The target is an antibiotic biosynthesis monooxygenase from Novosphingobium, or possibly one domain of it.

Target sequence: MPIAIVGQFRIPVENLAAARPLMIAVIQASRAEAGCIEYNYAEDLLDPGLIRVSEIWESREHLAAHFKSAHMQRWIAERADLGLSSRQVTGFAAERGEPL

The site was mostly helical, with nonpolar Leu63, Phe67 and Ile76 among basic Arg60, Lys68 and Arg79. The binder, a 94-residue miniprotein, met it with helices 3 and 4.

Starting binder: SNNSFDEEEYRRRFARFMRRERREGASESAQRAARRLFRRLIRIMRRFAEHGTRSSKRRVMQRLIRLTERNEDKLTPDAAFYLYMMINEFISNQ

Backbone model:
Amino acid sequence: MPIAIVGQFRIPVENLAAARPLMIAVIQASRAEAGCIEYNYAEDLLDPGLIRVSEIWESREHLAAHFKSAHMQRWIAERADLGLSSRQVTGFAAERGEPL
Amino acid sequence: SNNSFDEEEYRRRFARFMRRERREGASESAQRAARRLFRRLIRIMRRFAEHGTRSSKRRVMQRLIRLTERNEDKLTPDAAFYLYMMINEFISNQ
Repeated sequence: MPIAIVGQFRIPVENLAAARPLMIAVIQASRAEAGCIEYNYAEDLLDPGLIRVSEIWESREHLAAHFKSAHMQRWIAERADLGLSSRQVTGFAAERGEPL
Repeated sequence: SNNSFDEEEYRRRFARFMRRERREGASESAQRAARRLFRRLIRIMRRFAEHGTRSSKRRVMQRLIRLTERNEDKLTPDAAFYLYMMINEFISNQ
């Protein structure tokens, strides 16, 4: 059963320049994992510092492996140092999507 | 950072999850293992919430993960997933 993840978090605007290469690194590492269908961070055009999150994982087991990965453990520490706040992330069990 | 740790909320959510596990036929031994592991995790989480620093965050996350991994074979797949997601939520919000 695939899992879709929708969420957001904030990085203080003064830290965005330092945060971007670190976000790029975790996105690239996560996209290389087995079972990663989508892994995206996007800066909100109307709210500087707000980062929108979307992910799709093939299974709960793949998502758990992602959480345990070295690159996620590193990113969680790095984003704390960058002042990450207001994290809200929700997972949804989902059947396979179809084109609309 | 030092923030309020709502241990009772984690306990209420875990109790609700465990009622579902029982209803869905989890063995008595799997239920005991999940409860025992939860108690160990919550103690570590409480201690980190009370005394932890940003610099100890990665070490505490690794400790919580390793403890869960060492016991994973005693759990149902749903219980293991529940506990990993609990750890992720806790550490991400500290």

All structures and binding effects here were computed, not measured. Each design was made from, and compared with, the running best.

## Design 1

Lys57Met, in binder helix 3, raised predicted affinity. The lysine had only grazed the target's Ile76 and Ala80, whereas methionine packed against Ala80. An uncharged chain probably suited this nonpolar patch better. The mutation was kept.

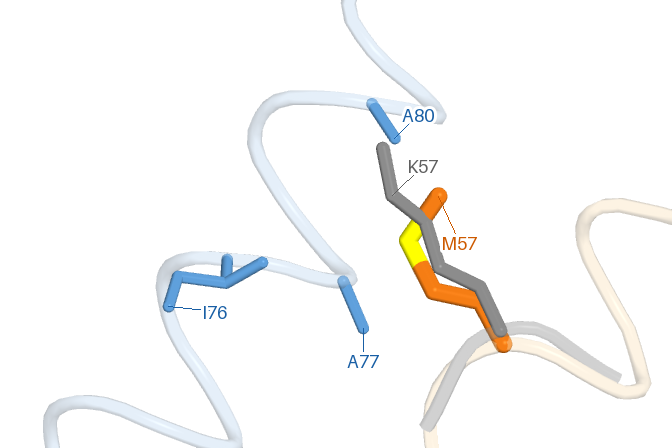
Lys57Met near target Ile76, Ala77 and Ala80, with the old side chain gray, the new one orange and target residues blue. Each close-up shows one of several predicted models, with close polar atoms joined by dashes; a bond that most other predictions lack is treated as absent in the text.

## Design 2

Ile65Glu, in helix 3, made predicted affinity much lower. Isoleucine had rested on the target's Phe67, Lys68 and Gln73; with glutamate, no reliable binding mode emerged. Even beside a lysine, a carboxylate was apparently a poor substitute for hydrocarbon.

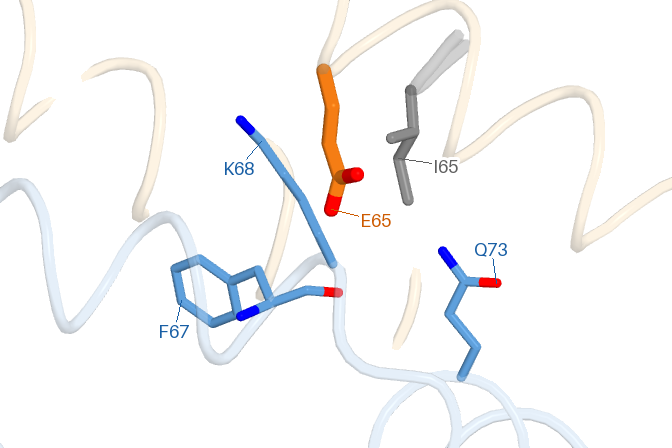
Ile65Glu with target Phe67, Lys68 and Gln73.

## Design 3

With Ser92Asp, in helix 4, predicted affinity fell sharply. Serine had hydrogen-bonded to the target's Arg79 and lain against Arg87. Aspartate might seem a natural partner for arginines, but the complex could not be modelled confidently, leaving the cause unclear.

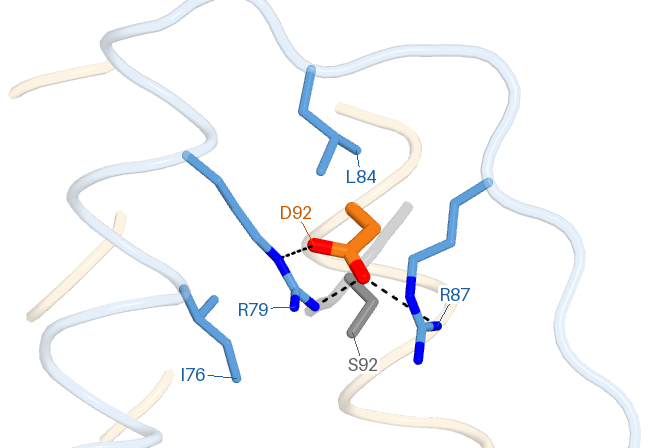
Ser92Asp near target Arg79 and Arg87.

## Design 4

Pro77Ser and Phe81Leu, both in helix 4, lowered predicted affinity. Serine gained a hydrogen bond to the target's Glu61, where proline had no stable contact. Leucine kept phenylalanine's contacts with Arg60 and Leu63 and added Ala64 and Phe67. Elsewhere, binder Asn88 bonded to Arg79, but binder Arg54 left Ala80 and Gln62 lost its bond to Gln73. Neither mutation could be blamed individually.

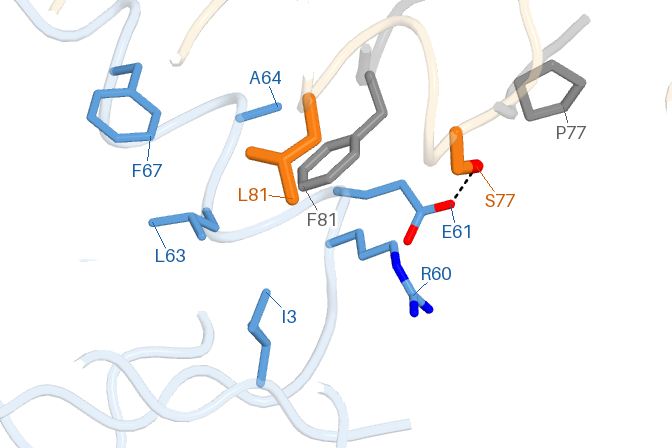
Phe81Leu and Pro77Ser with target Arg60, Glu61, Leu63 and Phe67.

## Design 5

Phe81Ile alone gave much lower predicted affinity. Isoleucine still touched the target's Arg60 and Leu63 and also reached Ala64, while binder Asn88 traded Phe67 for a hydrogen bond to Arg79. Despite added contacts elsewhere too, a branched chain seemingly could not replace the flat ring.

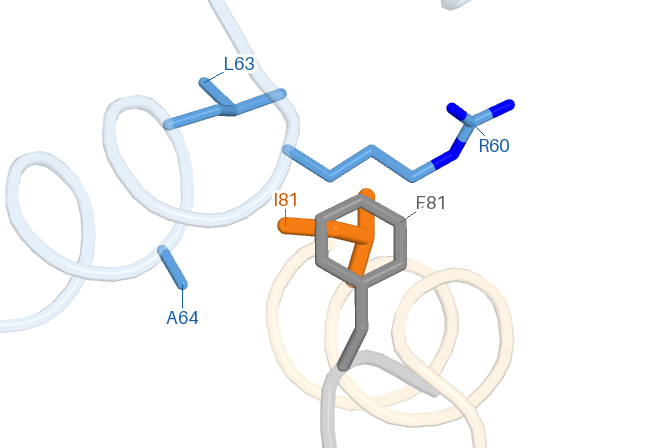
Phe81Ile against target Arg60, Leu63 and Ala64.

## Design 6

Glu72Trp in helix 3 and Asn88Trp in helix 4 left predicted affinity far lower. Glutamate had skimmed the target's Lys68, and asparagine had sat against Phe67. The new design found no convincing placement, so whether either bulky ring caused crowding remained unknown.

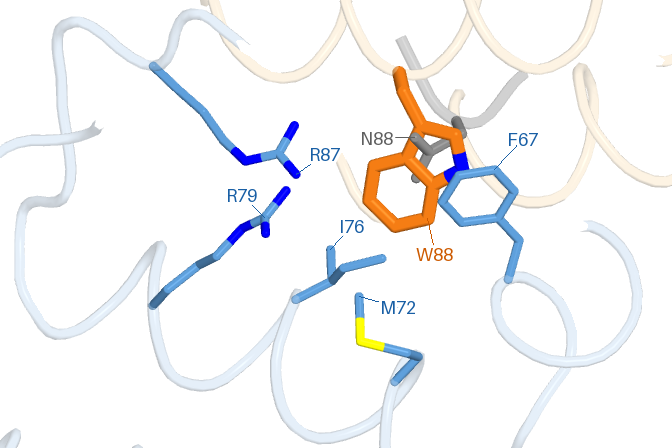
Asn88Trp near target Phe67, Met72 and Ile76.

## Design 7

Arg58Leu in helix 3 and Met85Ala in helix 4 gave higher predicted affinity. Arginine had pressed against the target's like-charged Arg74; leucine lay on Gln73 instead, plausibly relieving repulsion. Methionine had packed against Leu63, whereas alanine only brushed Phe67, and binder Ile65 lost touch with Gln73. Both mutations were carried forward, their contributions unseparated.

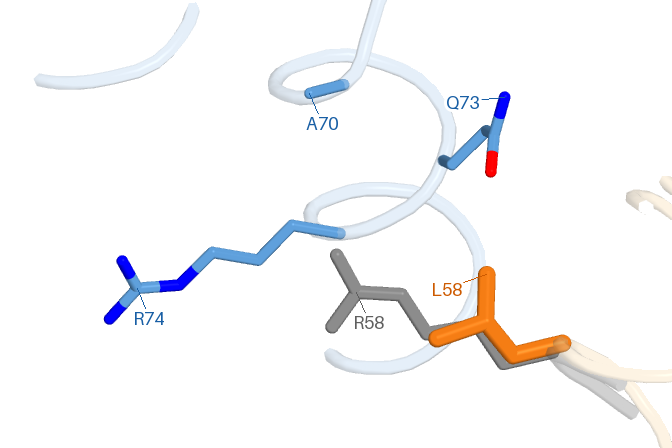
Arg58Leu beside target Gln73 and Arg74.

## Design 8

Ser92Ile made predicted affinity far lower. Isoleucine packed against the target's Arg79 and Arg87, and a hydrogen bond to Arg79 remained, but through the binder's backbone. Nonpolar contact apparently did not compensate for losing the small hydroxyl side chain.

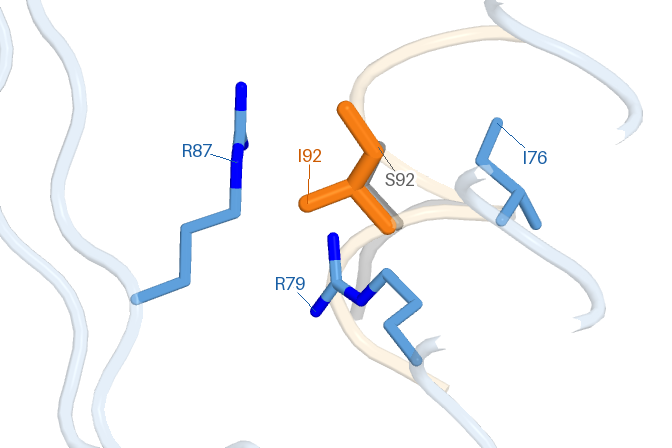
Ser92Ile with target Ile76, Arg79 and Arg87.

## Design 9

Arg54Tyr in helix 3, paired with Asn88Trp, lowered predicted affinity. Arginine had formed a salt bridge with the target's Asp81 and a hydrogen bond to the Ala80 backbone; tyrosine hydrogen-bonded to Asp81 and the Ala77 backbone. Tryptophan extended asparagine's Phe67 contact to Met72 and Ile76. The lost charge pair or the added bulk may have outweighed these gains.

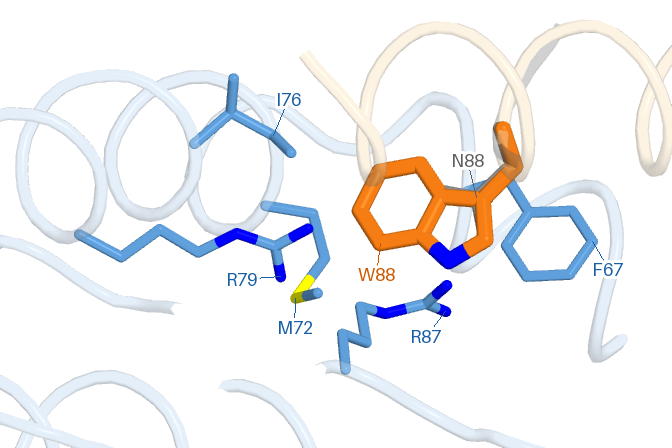
Asn88Trp among target Phe67, Met72, Ile76 and Arg79.

## Design 10

With Arg54Ser and Glu69Trp, both in helix 3, predicted affinity dropped steeply. The original residues had formed salt bridges with the target's Asp81 and Lys68, respectively. Neither replacement could do so, which may explain why no dependable complex was predicted.

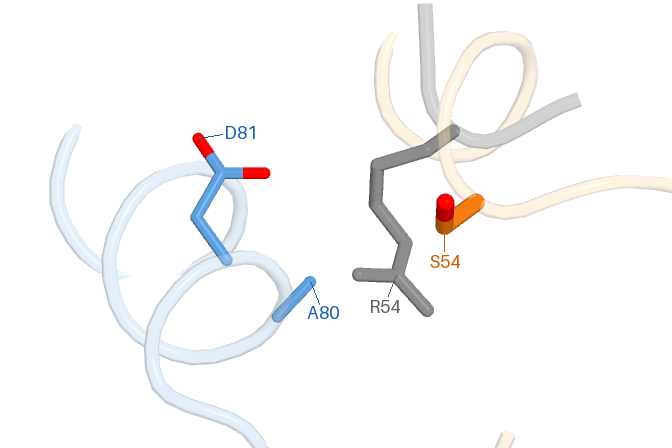
Arg54Ser near target Ala80 and Asp81.

## Design 11

Ile65Tyr, together with Asp78Tyr in helix 4, gave lower predicted affinity. Tyr65 kept isoleucine's contact with the target's Lys68, packed against Phe67 and hydrogen-bonded to its backbone. Tyr78 merely leaned on Arg60, where aspartate had formed a salt bridge. That loss was a plausible cost, though it was not tested alone.

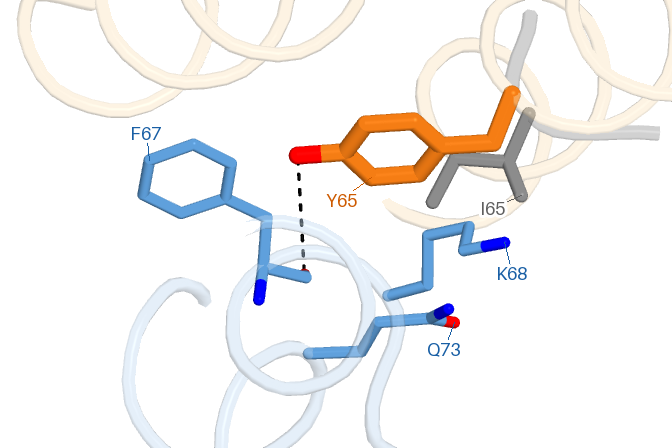
Ile65Tyr with target Phe67, Lys68 and Gln73.

## Design 12

Glu72Phe with Phe81Trp sent predicted affinity much lower. Glutamate had no persistent target contact, while Phe81 had rested on the target's Arg60 and Leu63. The binding mode became uncertain. Tryptophan may have been too large there, although Glu72Phe could also have contributed.

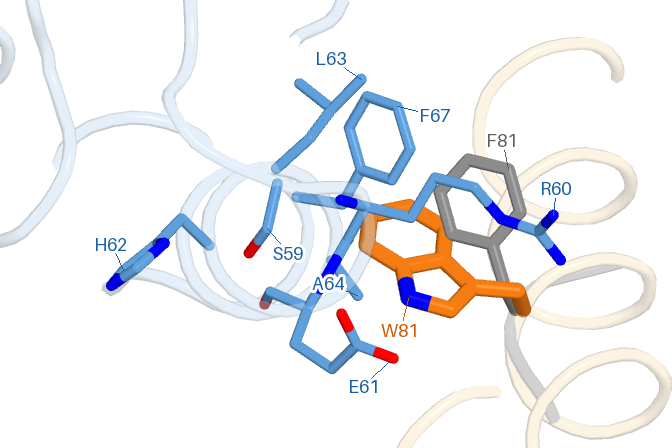
Phe81Trp laid onto the earlier design's pose, near target Arg60, Leu63 and Phe67.

## Design 13

Phe81Arg and Asn93Gln, in helix 4, also gave far lower predicted affinity. Asparagine had scarcely reached the target's Arg87, and the variant could not be placed reliably. Swapping the ring for a positive charge beside the target's Arg60 and Leu63 seemed the likelier cause.

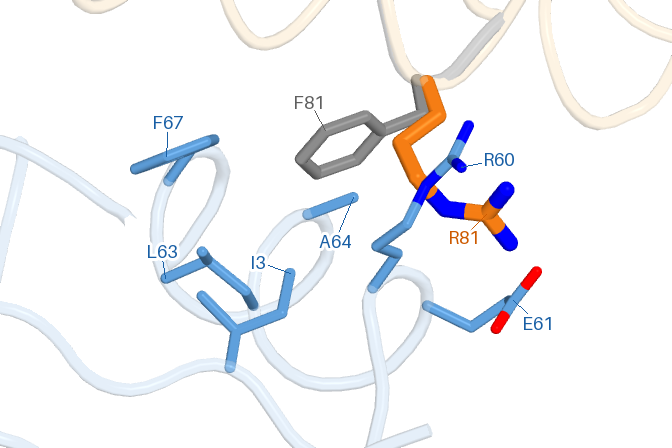
Phe81Arg laid onto the earlier design's pose, near target Arg60, Glu61 and Leu63.

## Design 14

Ala85Leu lowered predicted affinity. Leucine packed against the target's Phe67, which alanine had only brushed, but binder Arg54 lost its hydrogen bond to the Ala80 backbone. The extra bulk may have shifted the binder.

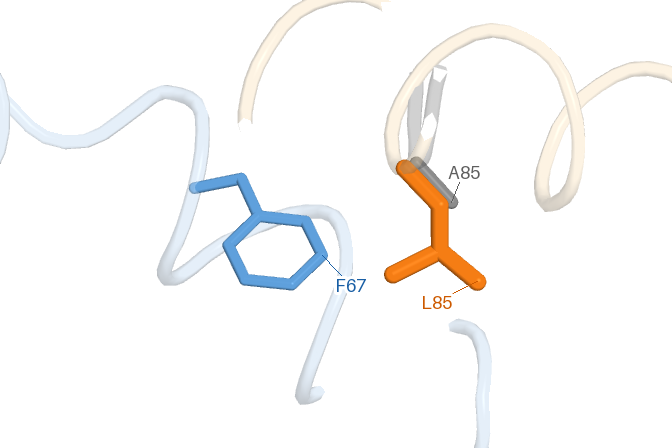
Ala85Leu beside target Phe67.

## Design 15

Ser55Gly, in helix 3, left predicted affinity essentially unchanged. Neither residue made lasting contact with the target, consistent with a position outside the interface. Serine was retained.

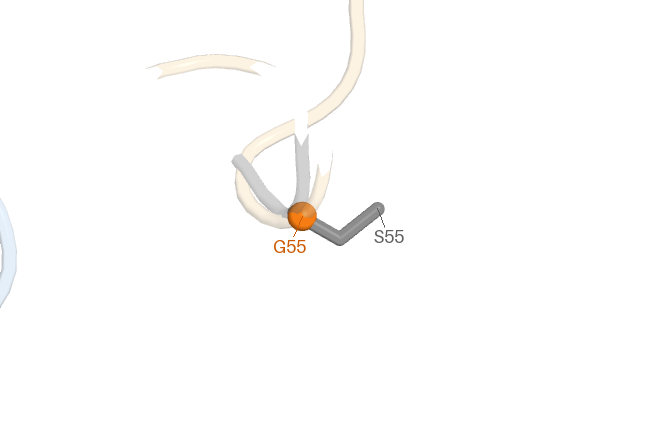
Ser55Gly, with no target residue close enough to draw.

## Design 16

With Ser92Tyr, predicted affinity was lower. The ring spread over the target's Trp75, Ile76, Arg79 and Arg87, and the hydrogen bond to Arg79 came from the binder's backbone. Serine's compact hydroxyl again appeared preferable, though size alone could not explain the pattern, since isoleucine had cost more.

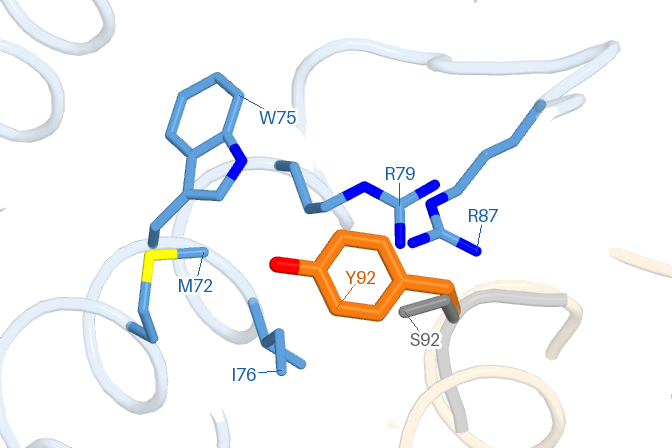
Ser92Tyr among target Trp75, Ile76, Arg79 and Arg87.

## Design 17

Ile91Met, in helix 4, raised predicted affinity. Both side chains only skimmed the target's Ile76, while binder Ile65 regained contact with Gln73. The contacts did not clearly explain the gain. The mutation was kept.

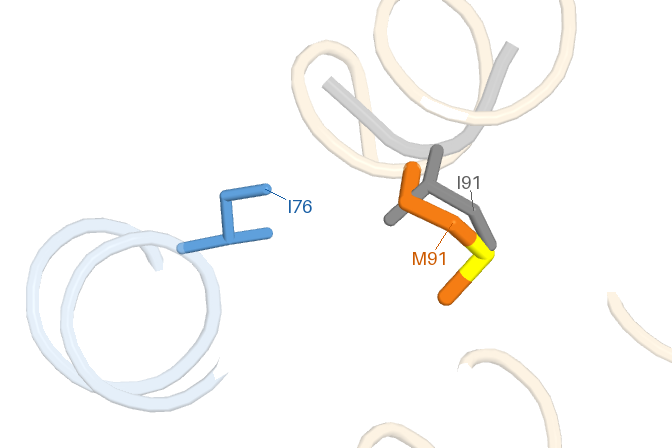
Ile91Met beside target Ile76.

## The final design

Design 17 was the overall best, combining Lys57Met, Arg58Leu, Met85Ala and Ile91Met. Its predicted affinity was far higher than the starting binder's, and its interface was modelled with confidence.

Final binder: SNNSFDEEEYRRRFARFMRRERREGASESAQRAARRLFRRLIRIMRRFAEHGTRSSMLRVMQRLIRLTERNEDKLTPDAAFYLYAMINEFMSNQ

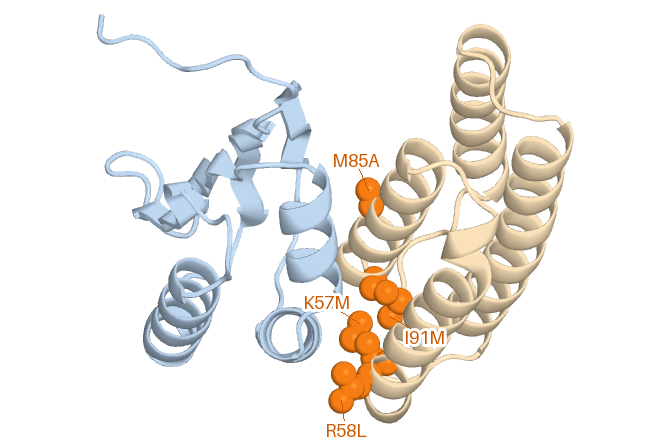
The final complex, with the target pale blue, the binder pale orange and side chains that differ from the start as orange spheres.

## What the target wants

The predictions favored nonpolar side chains along binder helix 3: Met57 against the target's Ala77 and Ala80, Leu58 against Gln73, Met61 against Gln73 and Ile76, and Ile65 against Lys68 and Gln73. On helix 4 they favored phenylalanine at 81, over the target's Arg60, Leu63 and Phe67, a small neutral serine at 92 to bond with Arg79, alanine over leucine at 85, and methionine over isoleucine at 91. Binder Tyr84 and Asn88 completed the packing against Lys68 and Phe67.

Salt bridges ran from binder Arg54, Glu69 and Asp78 to the target's Asp81, Lys68 and Arg60. They looked worth keeping, although each was only removed alongside another mutation.

The predictions argued against charge at 57 and 65, replacing Phe81 or Ser92, and, less certainly, a positive residue facing the target's Arg74 or large rings at 72 and 88. Extra contacts alone were a poor guide, often accompanying lower predicted affinity.